Reshaping a nanobody against a bacterial GIY-YIG nuclease family protein

The target, a GIY-YIG nuclease family protein: MYYLYVLKSLKDGKLYIGSTSDLRRRLSGHNEGKVQSTKTRTPFKLKYYEAYSAEKDTRRREAALKKDGRVPAQLKKRLSESLQ

The starting nanobody: QVKLEESGGGLVQAGRSLRLSCAASEHFSRYSAIGWFRQAPGKERESVAVIITSTGRKSYADSVKGRFTISRDNAKKTLYLQMNSLKPEDTAVYYCAAWDQFTVDDDSWGQGTQVTVSS

Here is the predicted structure of the unmutated complex.
């Protein structure tokens, strides 16, 4: 399984979107400061994830959410309770 | 699920200090993170300070860095927030929380304690 995931930074309150084949190891990596792109924004809380059987579907979904500001806003609307 | 109870809130003049306590029913090692959050009227709840339990690493919101100190006493199962140089902007309900970083819906929260900072 491949995962698209949404984290909320507890430092700045903003979201981070990523993908991984090992969600537990990746989350530990973020919060232990081992991920270069997020180490200044630690710690994070997991707020949402999606699972796909194909890696390409996961990466396509991740790319779509990162390219379109409207897609993140629509996601925030759908997840209004989860993202609090 | 852990039971959390905050205490130490109240009315205080700007520039002064308060210390919040959070008593837990279980040892903190059961959770991957513990911390303090706050919510001011009309605003979203925000993180104030967090401890990662496995490493002891502490993180602070930029707005409180240098003024607030988070600490814990594992033997007493108690989490503390020392709040120095308080400002009116710190007025909020303060919540203690414990969670596992690997779940999305199993956070434990206290009932909150009101902190009011007057000028």
């Amino acid at each position: 399984m491949y995962y698209l995931y949404v984290l909320k930074s507890l430092k700045d309150g903003k979201l981070y979107i990523g993908s991984t084949s090992d969600l537990r190891r990746r989350l530990s990596g973020h919060n232990e400061g081992k991920v270069q792109s997020t180490k200044t924004r630690t710690p994070f809380k997991l707020k949402y994830y999606e699972a796909y059987s194909a890696e390409k579907d996961t990466r396509r979904r991740e790319a779509a959410l990162k390219k379109d500001g409207r897609v993140p806003a629509q996601l925030k609307k759908r997840l209004s309770e989860s993202l609090q | 699920q852990v039971k959390l109870e905050e205490s130490g809130g109240g009315l205080v003049q700007a520039g002064r200090s308060l210390r919040l306590s959070c008593a837990a029913s279980e040892h903190f090692s059961r959770y991957s993170a513990i911390g303090w959050f706050r919510q001011a009227p009309g605003k979203e709840r925000e993180s104030v300070a967090v401890i990662i339990t496995s490493t002891g690493r502490k993180s602070y919101a930029d707005s409180v860095k240098g003024r607030f100190t988070i600490s814990r006493d594992n033997a007493k199962k108690t989490l503390y927030l020392q709040m120095n140089s308080l400002k009116p902007e710190d007025t909020a309900v303060y919540y203690c929380a414990a969670w596992d970083q690997f779940t999305v819906d199993d956070d434990s929260w206290g009932q909150g304690t009101q902190v009011t900072v007057s000028s």

The target's site spans a helical face (R24, L27, S28, N31, E32), a strand (F44, K45, L46) and loops carrying L10, K11, G33, T42 and P43. The nanobody meets it with CDR2, CDR3 and some framework. Numbering runs sequentially along each chain, without an antibody scheme. All structures and binding effects here are computed, not measured. Each design edits the template, meaning the best nanobody so far.

1. In CDR3, W99 rests on target L10 and K45, and V104 on target L46, K47 and Y49; CDR2's I52 and T55 make no steady contact. Does I52F/T55S/W99Y/V104L make the nanobody stick better? Yes, predicted binding improves, and this becomes the template. F52 reaches target N31 and P43, Y99 keeps L10, and L104 keeps L46 and K47. Broader CDR2 contact may help, though no edit is isolated.

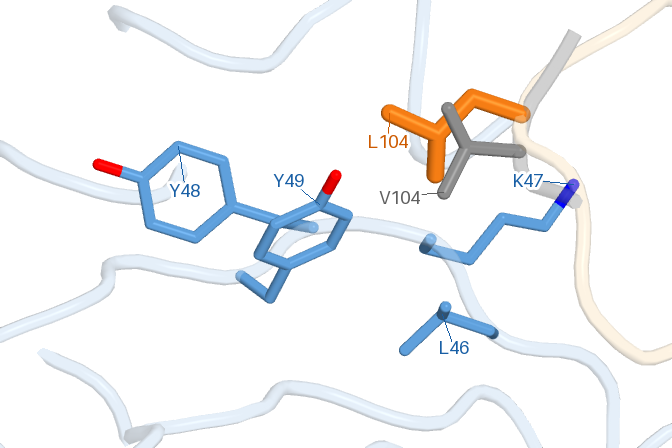
V104L beside target L46, K47 and Y49, with the old side chain gray, the new one orange and target residues blue. Here and below, any dashes link polar atoms that lie close in one sampled model; some don't hold up in repeat predictions, and the text doesn't count them.

2. Nanobody S59 hydrogen-bonds to target T42, and Y99 lies against target L10. Would S59K/Y99S beat the template? Probably not; it is predicted to fall far short. No reliable pose emerges. Losing the ring or crowding T42 with lysine could be responsible.

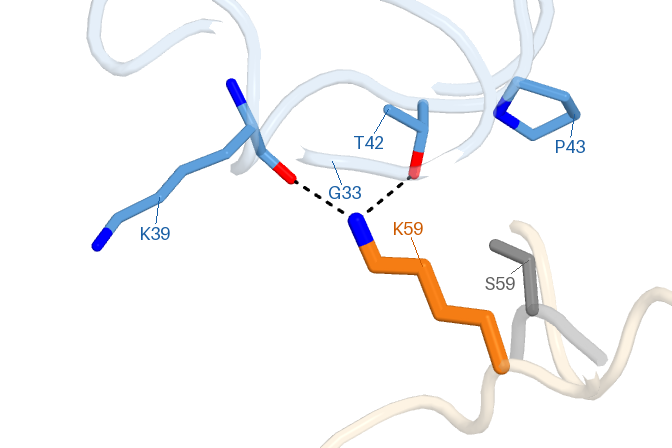
S59K near target T42 and P43.

3. F52 covers target N31 and P43, while CDR3's D105 grazes target K45 and D106 touches nothing steadily. Is predicted binding stronger or weaker with F52M/D105L/D106E? Stronger, and all three carry forward. M52 keeps only N31, and L105 and E106 make no lasting contact, but nanobody T103 gains a hydrogen bond to the target's L46 backbone. Flexible methionine may let the loops settle better.

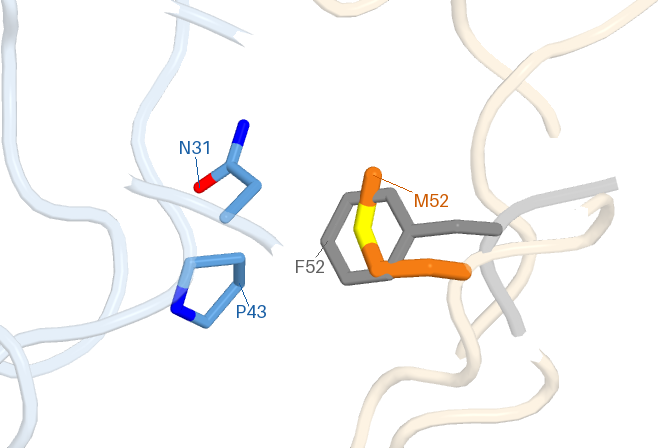
F52M beside target N31 and P43.

4. CDR2's R57 touches target E32 and hydrogen-bonds to T42; CDR3's Q101 touches target L27 and hydrogen-bonds to N31 and the L46 backbone. Does R57Y/Q101I improve the grip? Yes, in the prediction, making this the template. Y57 spreads across target N31, E32, G33 and T42, while I101 nestles against L27 and N31 and keeps the backbone bond. Close packing seems to outweigh the lost polar bonds.

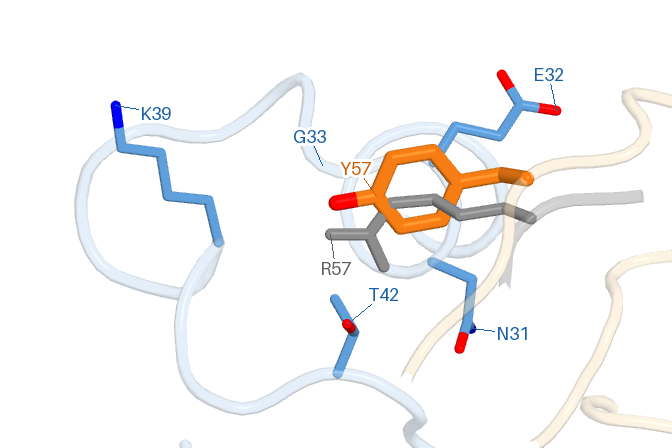
R57Y near target N31, E32, G33 and T42.

5. In CDR3, D100 only brushes target K45, and L104 target R24. Would D100Y/L104K outdo the template? Probably not; modelled binding is weaker. Y100 still just brushes K45, and K104 finds no steady partner. The contacts explain little, though added positive charge may suit this basic surface poorly.

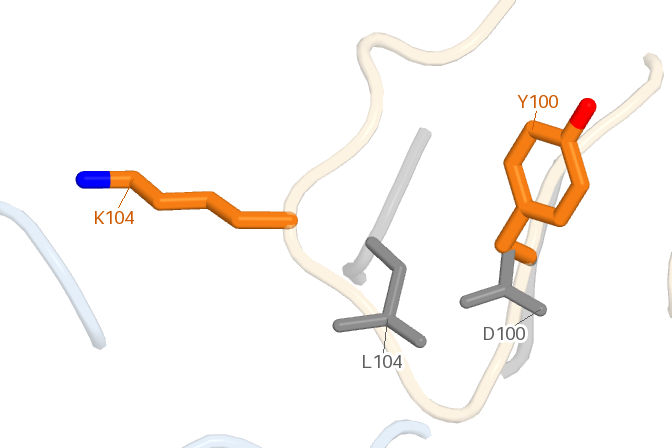
L104K and D100Y, with the old binder laid onto the new pose and no target residue close enough to draw.

6. CDR3's D107 forms a salt bridge with target K45. Stronger or weaker with D107S? Weaker, by prediction. Serine still hydrogen-bonds to K45, but nanobody I101 loses target L27 and its backbone bond to L46. The charge pair probably helps hold CDR3 in place.

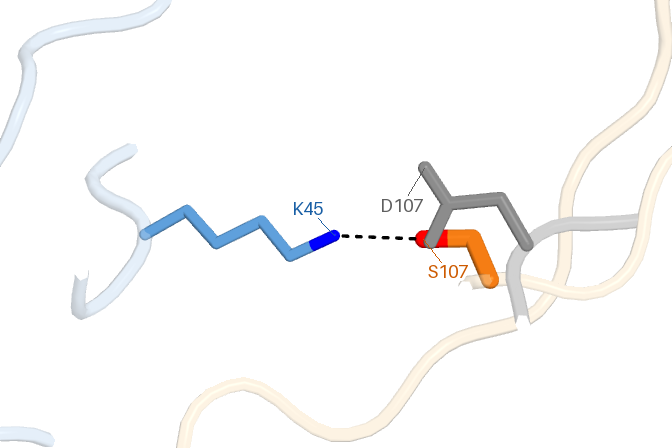
D107S beside target K45.

7. M52 meets target N31, Y57 spans target N31 to G33 and T42, and I101 sits on target L27 and N31. Does M52I/Y57R/I101Q, restoring three starting residues, help? No, predicted binding is much worse. I52 keeps N31 and Q101 hydrogen-bonds to it, but R57 touches only E32. Losing tyrosine's broad coverage is one plausible cause.

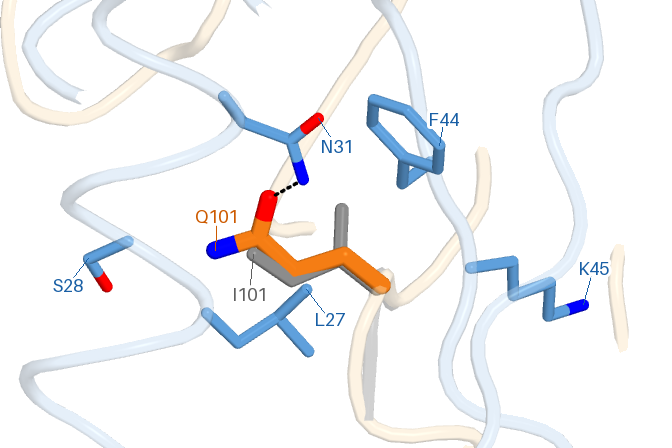
I101Q among target L27, S28 and N31.

8. In CDR2, S55 leans on target E32, Y57 covers it and its neighbors, and K58 has no steady partner. Would S55G/Y57R/K58T beat the template? Probably not; it is expected to trail badly. The complex has no dependable pose. Removing tyrosine is again a suspect, though glycine could also loosen the loop.

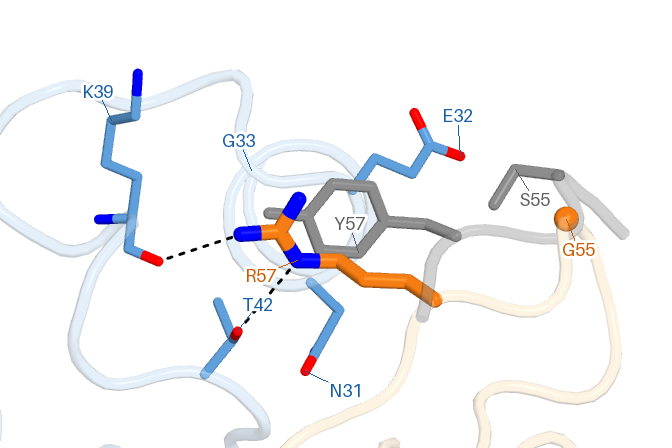
Y57R and S55G near target N31, E32 and G33.

9. S55 touches target E32, S59 hydrogen-bonds to target T42, and Y99 lies across target L10 and K45. Is S55G/S59M/Y99R predicted to be stronger or weaker? Far weaker. Its placement on the target is uncertain, so reasons are guesses: methionine lacks serine's hydroxyl, and arginine may repel K45.

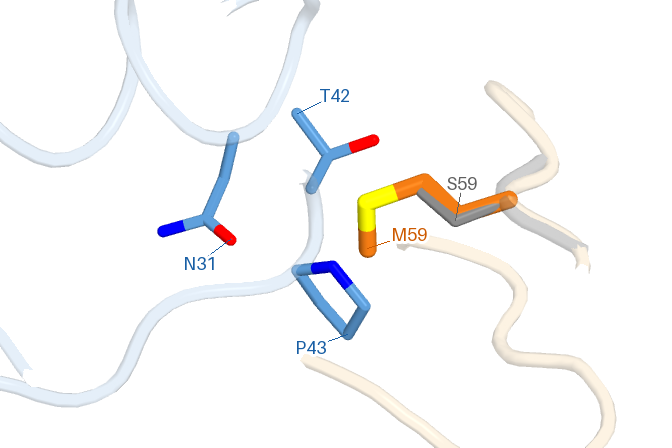
S59M near target T42 and P43, with the variant laid onto the earlier design's pose.

10. Y99 contacts target L10 and K45, and D107 pairs with that same lysine. Does Y99D/D107S make binding better? No, the modelled binding worsens. D99 takes over the salt bridge but leaves L10, and S107 has no steady contact. Moving the charge apparently cannot replace having both a ring and an acid.

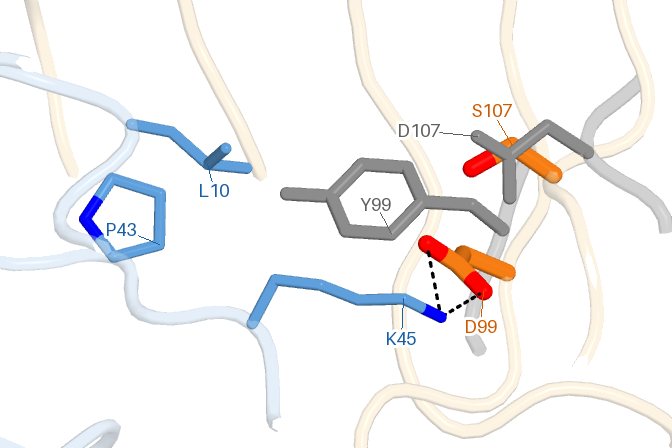
Y99D and D107S near target L10, P43 and K45.

11. M52 rests on target N31. Would M52F alone beat the template? Probably not; the prediction puts it far behind. F52 keeps N31 and adds P43, while nanobody Y57 loses target T42. These contacts hardly explain so large a drop. Phenylalanine was part of design 1's gain, so perhaps the rigid ring fits poorly alongside later edits such as Y57.

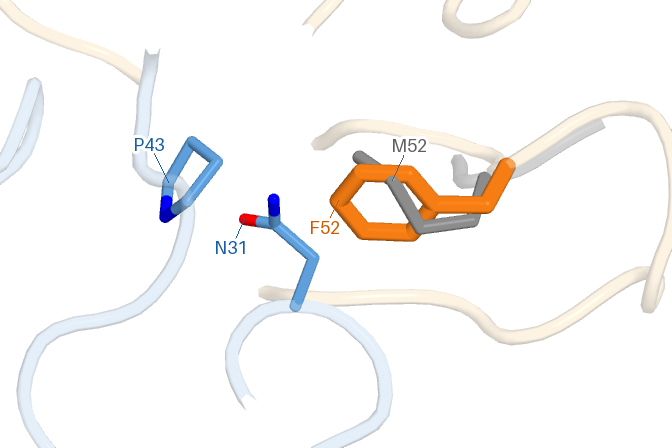
M52F beside target N31 and P43.

12. CDR1's S32 has no steady contact, I101 meets target L27 and N31, T103 skims target K45 and L46, and D107 pairs with K45. Stronger or weaker with S32T/I101Q/T103I/D107E? Weaker, as computed. T32 stays clear of the target, Q101 hydrogen-bonds to S28 and N31, I103 touches L46, and E107 keeps the salt bridge. The contacts leave the loss unexplained, though burying polar glutamine may carry a cost.

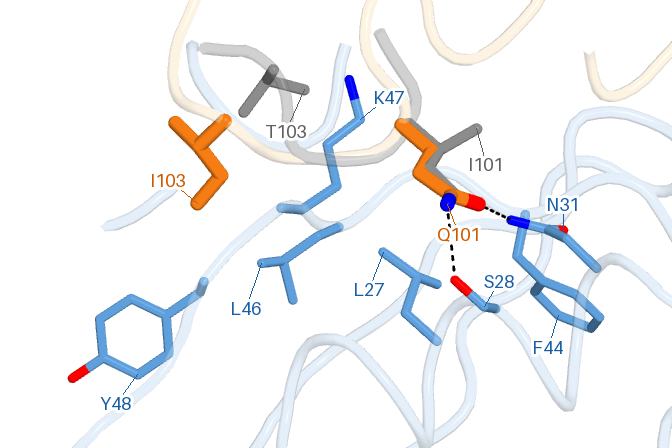
I101Q and T103I near target L27, S28, N31 and L46.

13. S59 both touches and hydrogen-bonds to target T42. Does S59N tighten binding? No, it is predicted to weaken it. N59 keeps both interactions, but nanobody Y57 slips off target G33 and T42. The larger side chain may nudge the neighboring tyrosine aside.

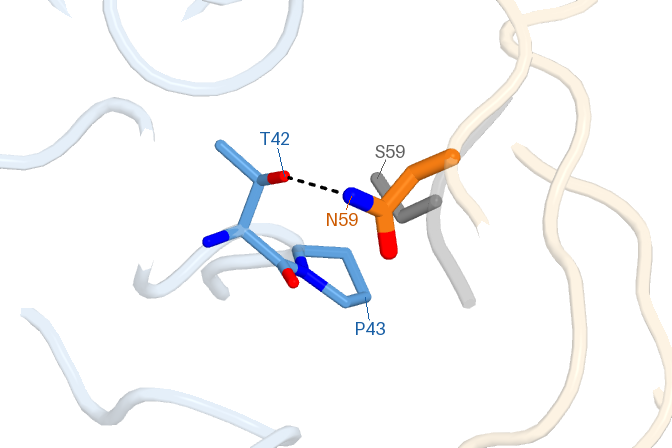
S59N beside target T42 and P43.

14. M52 touches target N31, S55 target E32, and I101 target L27 and N31. Would M52V/S55T/I101K surpass the template? Probably not; predicted binding is far poorer. No convincing pose is found. A charge against greasy L27 looks costly, though the CDR2 edits may contribute.

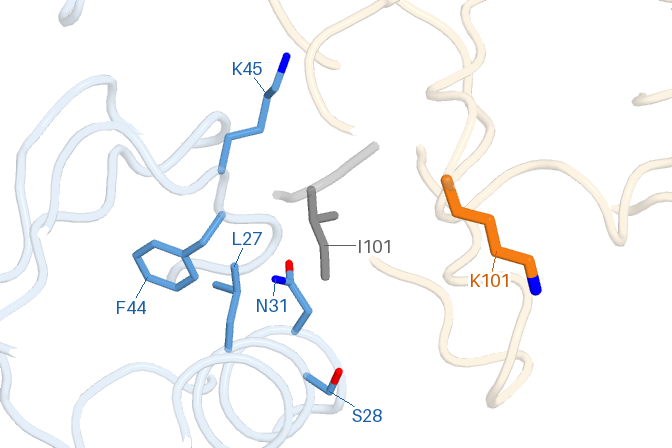
I101K near target L27 and N31, with the variant laid onto the earlier design's pose.

15. Y57 covers target N31 to G33 and T42, S59 bonds to T42, Y99 meets target L10 and K45, and D107 pairs with K45. Is Y57Q/S59Y/Y99F/D107P stronger or weaker? Weaker in the model. The pose shifts: Q57 has no steady partner, Y59 lies on T42 and P43, F99 keeps tyrosine's contacts, and P107 merely touches K45. Losing CDR2's hold on the helix and the salt bridge may both matter.

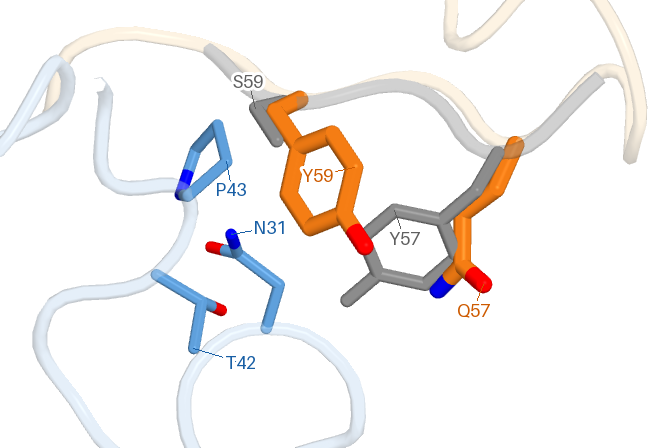
Y57Q and S59Y near target N31, T42 and P43, with the old binder laid onto the new pose.

16. S32, in the nanobody's CDR1, makes no steady target contact. Does S32T alone help it stick? Yes, predicted binding improves, and the edit is kept. T32 also stays off the target, and nanobody Y57 loses target T42, so contacts do not explain the gain. The extra methyl may steady the binding loops. Design 12's loss thus probably came from its other edits.

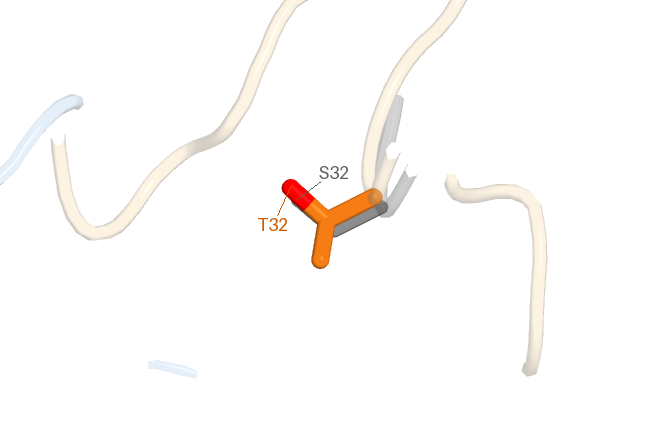
S32T, with no target residue close enough to draw.

Design 16 is the best overall, carrying S32T/I52M/T55S/R57Y/W99Y/Q101I/V104L/D105L/D106E. It is predicted to bind far better than the start, with moderate confidence in the modelled interface.

Its sequence: QVKLEESGGGLVQAGRSLRLSCAASEHFSRYTAIGWFRQAPGKERESVAVIMTSSGYKSYADSVKGRFTISRDNAKKTLYLQMNSLKPEDTAVYYCAAYDIFTLLEDSWGQGTQVTVSS

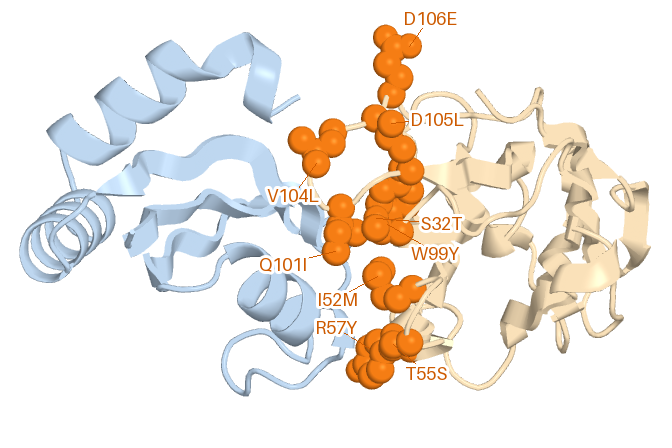
The final complex, with the target pale blue, the nanobody pale orange and side chains that differ from the start as orange spheres.

What does this target want? In CDR2, the predictions favor flexible methionine at 52 against target N31, tyrosine at 57 over target N31 to G33, and a small hydroxyl at 59 for target T42. In CDR3, they favor an aromatic at 99 across target L10 and K45, isoleucine at 101 against target L27 and N31, and an acid at 107 for K45. Nanobody F37 and S47 on target L10, V50 on P43 and F102 on R24 and L27 also carry the interface but are never varied. Threonine at nanobody position 32 appears to help indirectly.

Single edits argue against phenylalanine at 52 in this template, asparagine at 59 and serine at 107. More tentatively, since these edits come in groups, the predictions disfavor giving up the rings at 57 and 99 or placing positive charge at 99, 101 or 104.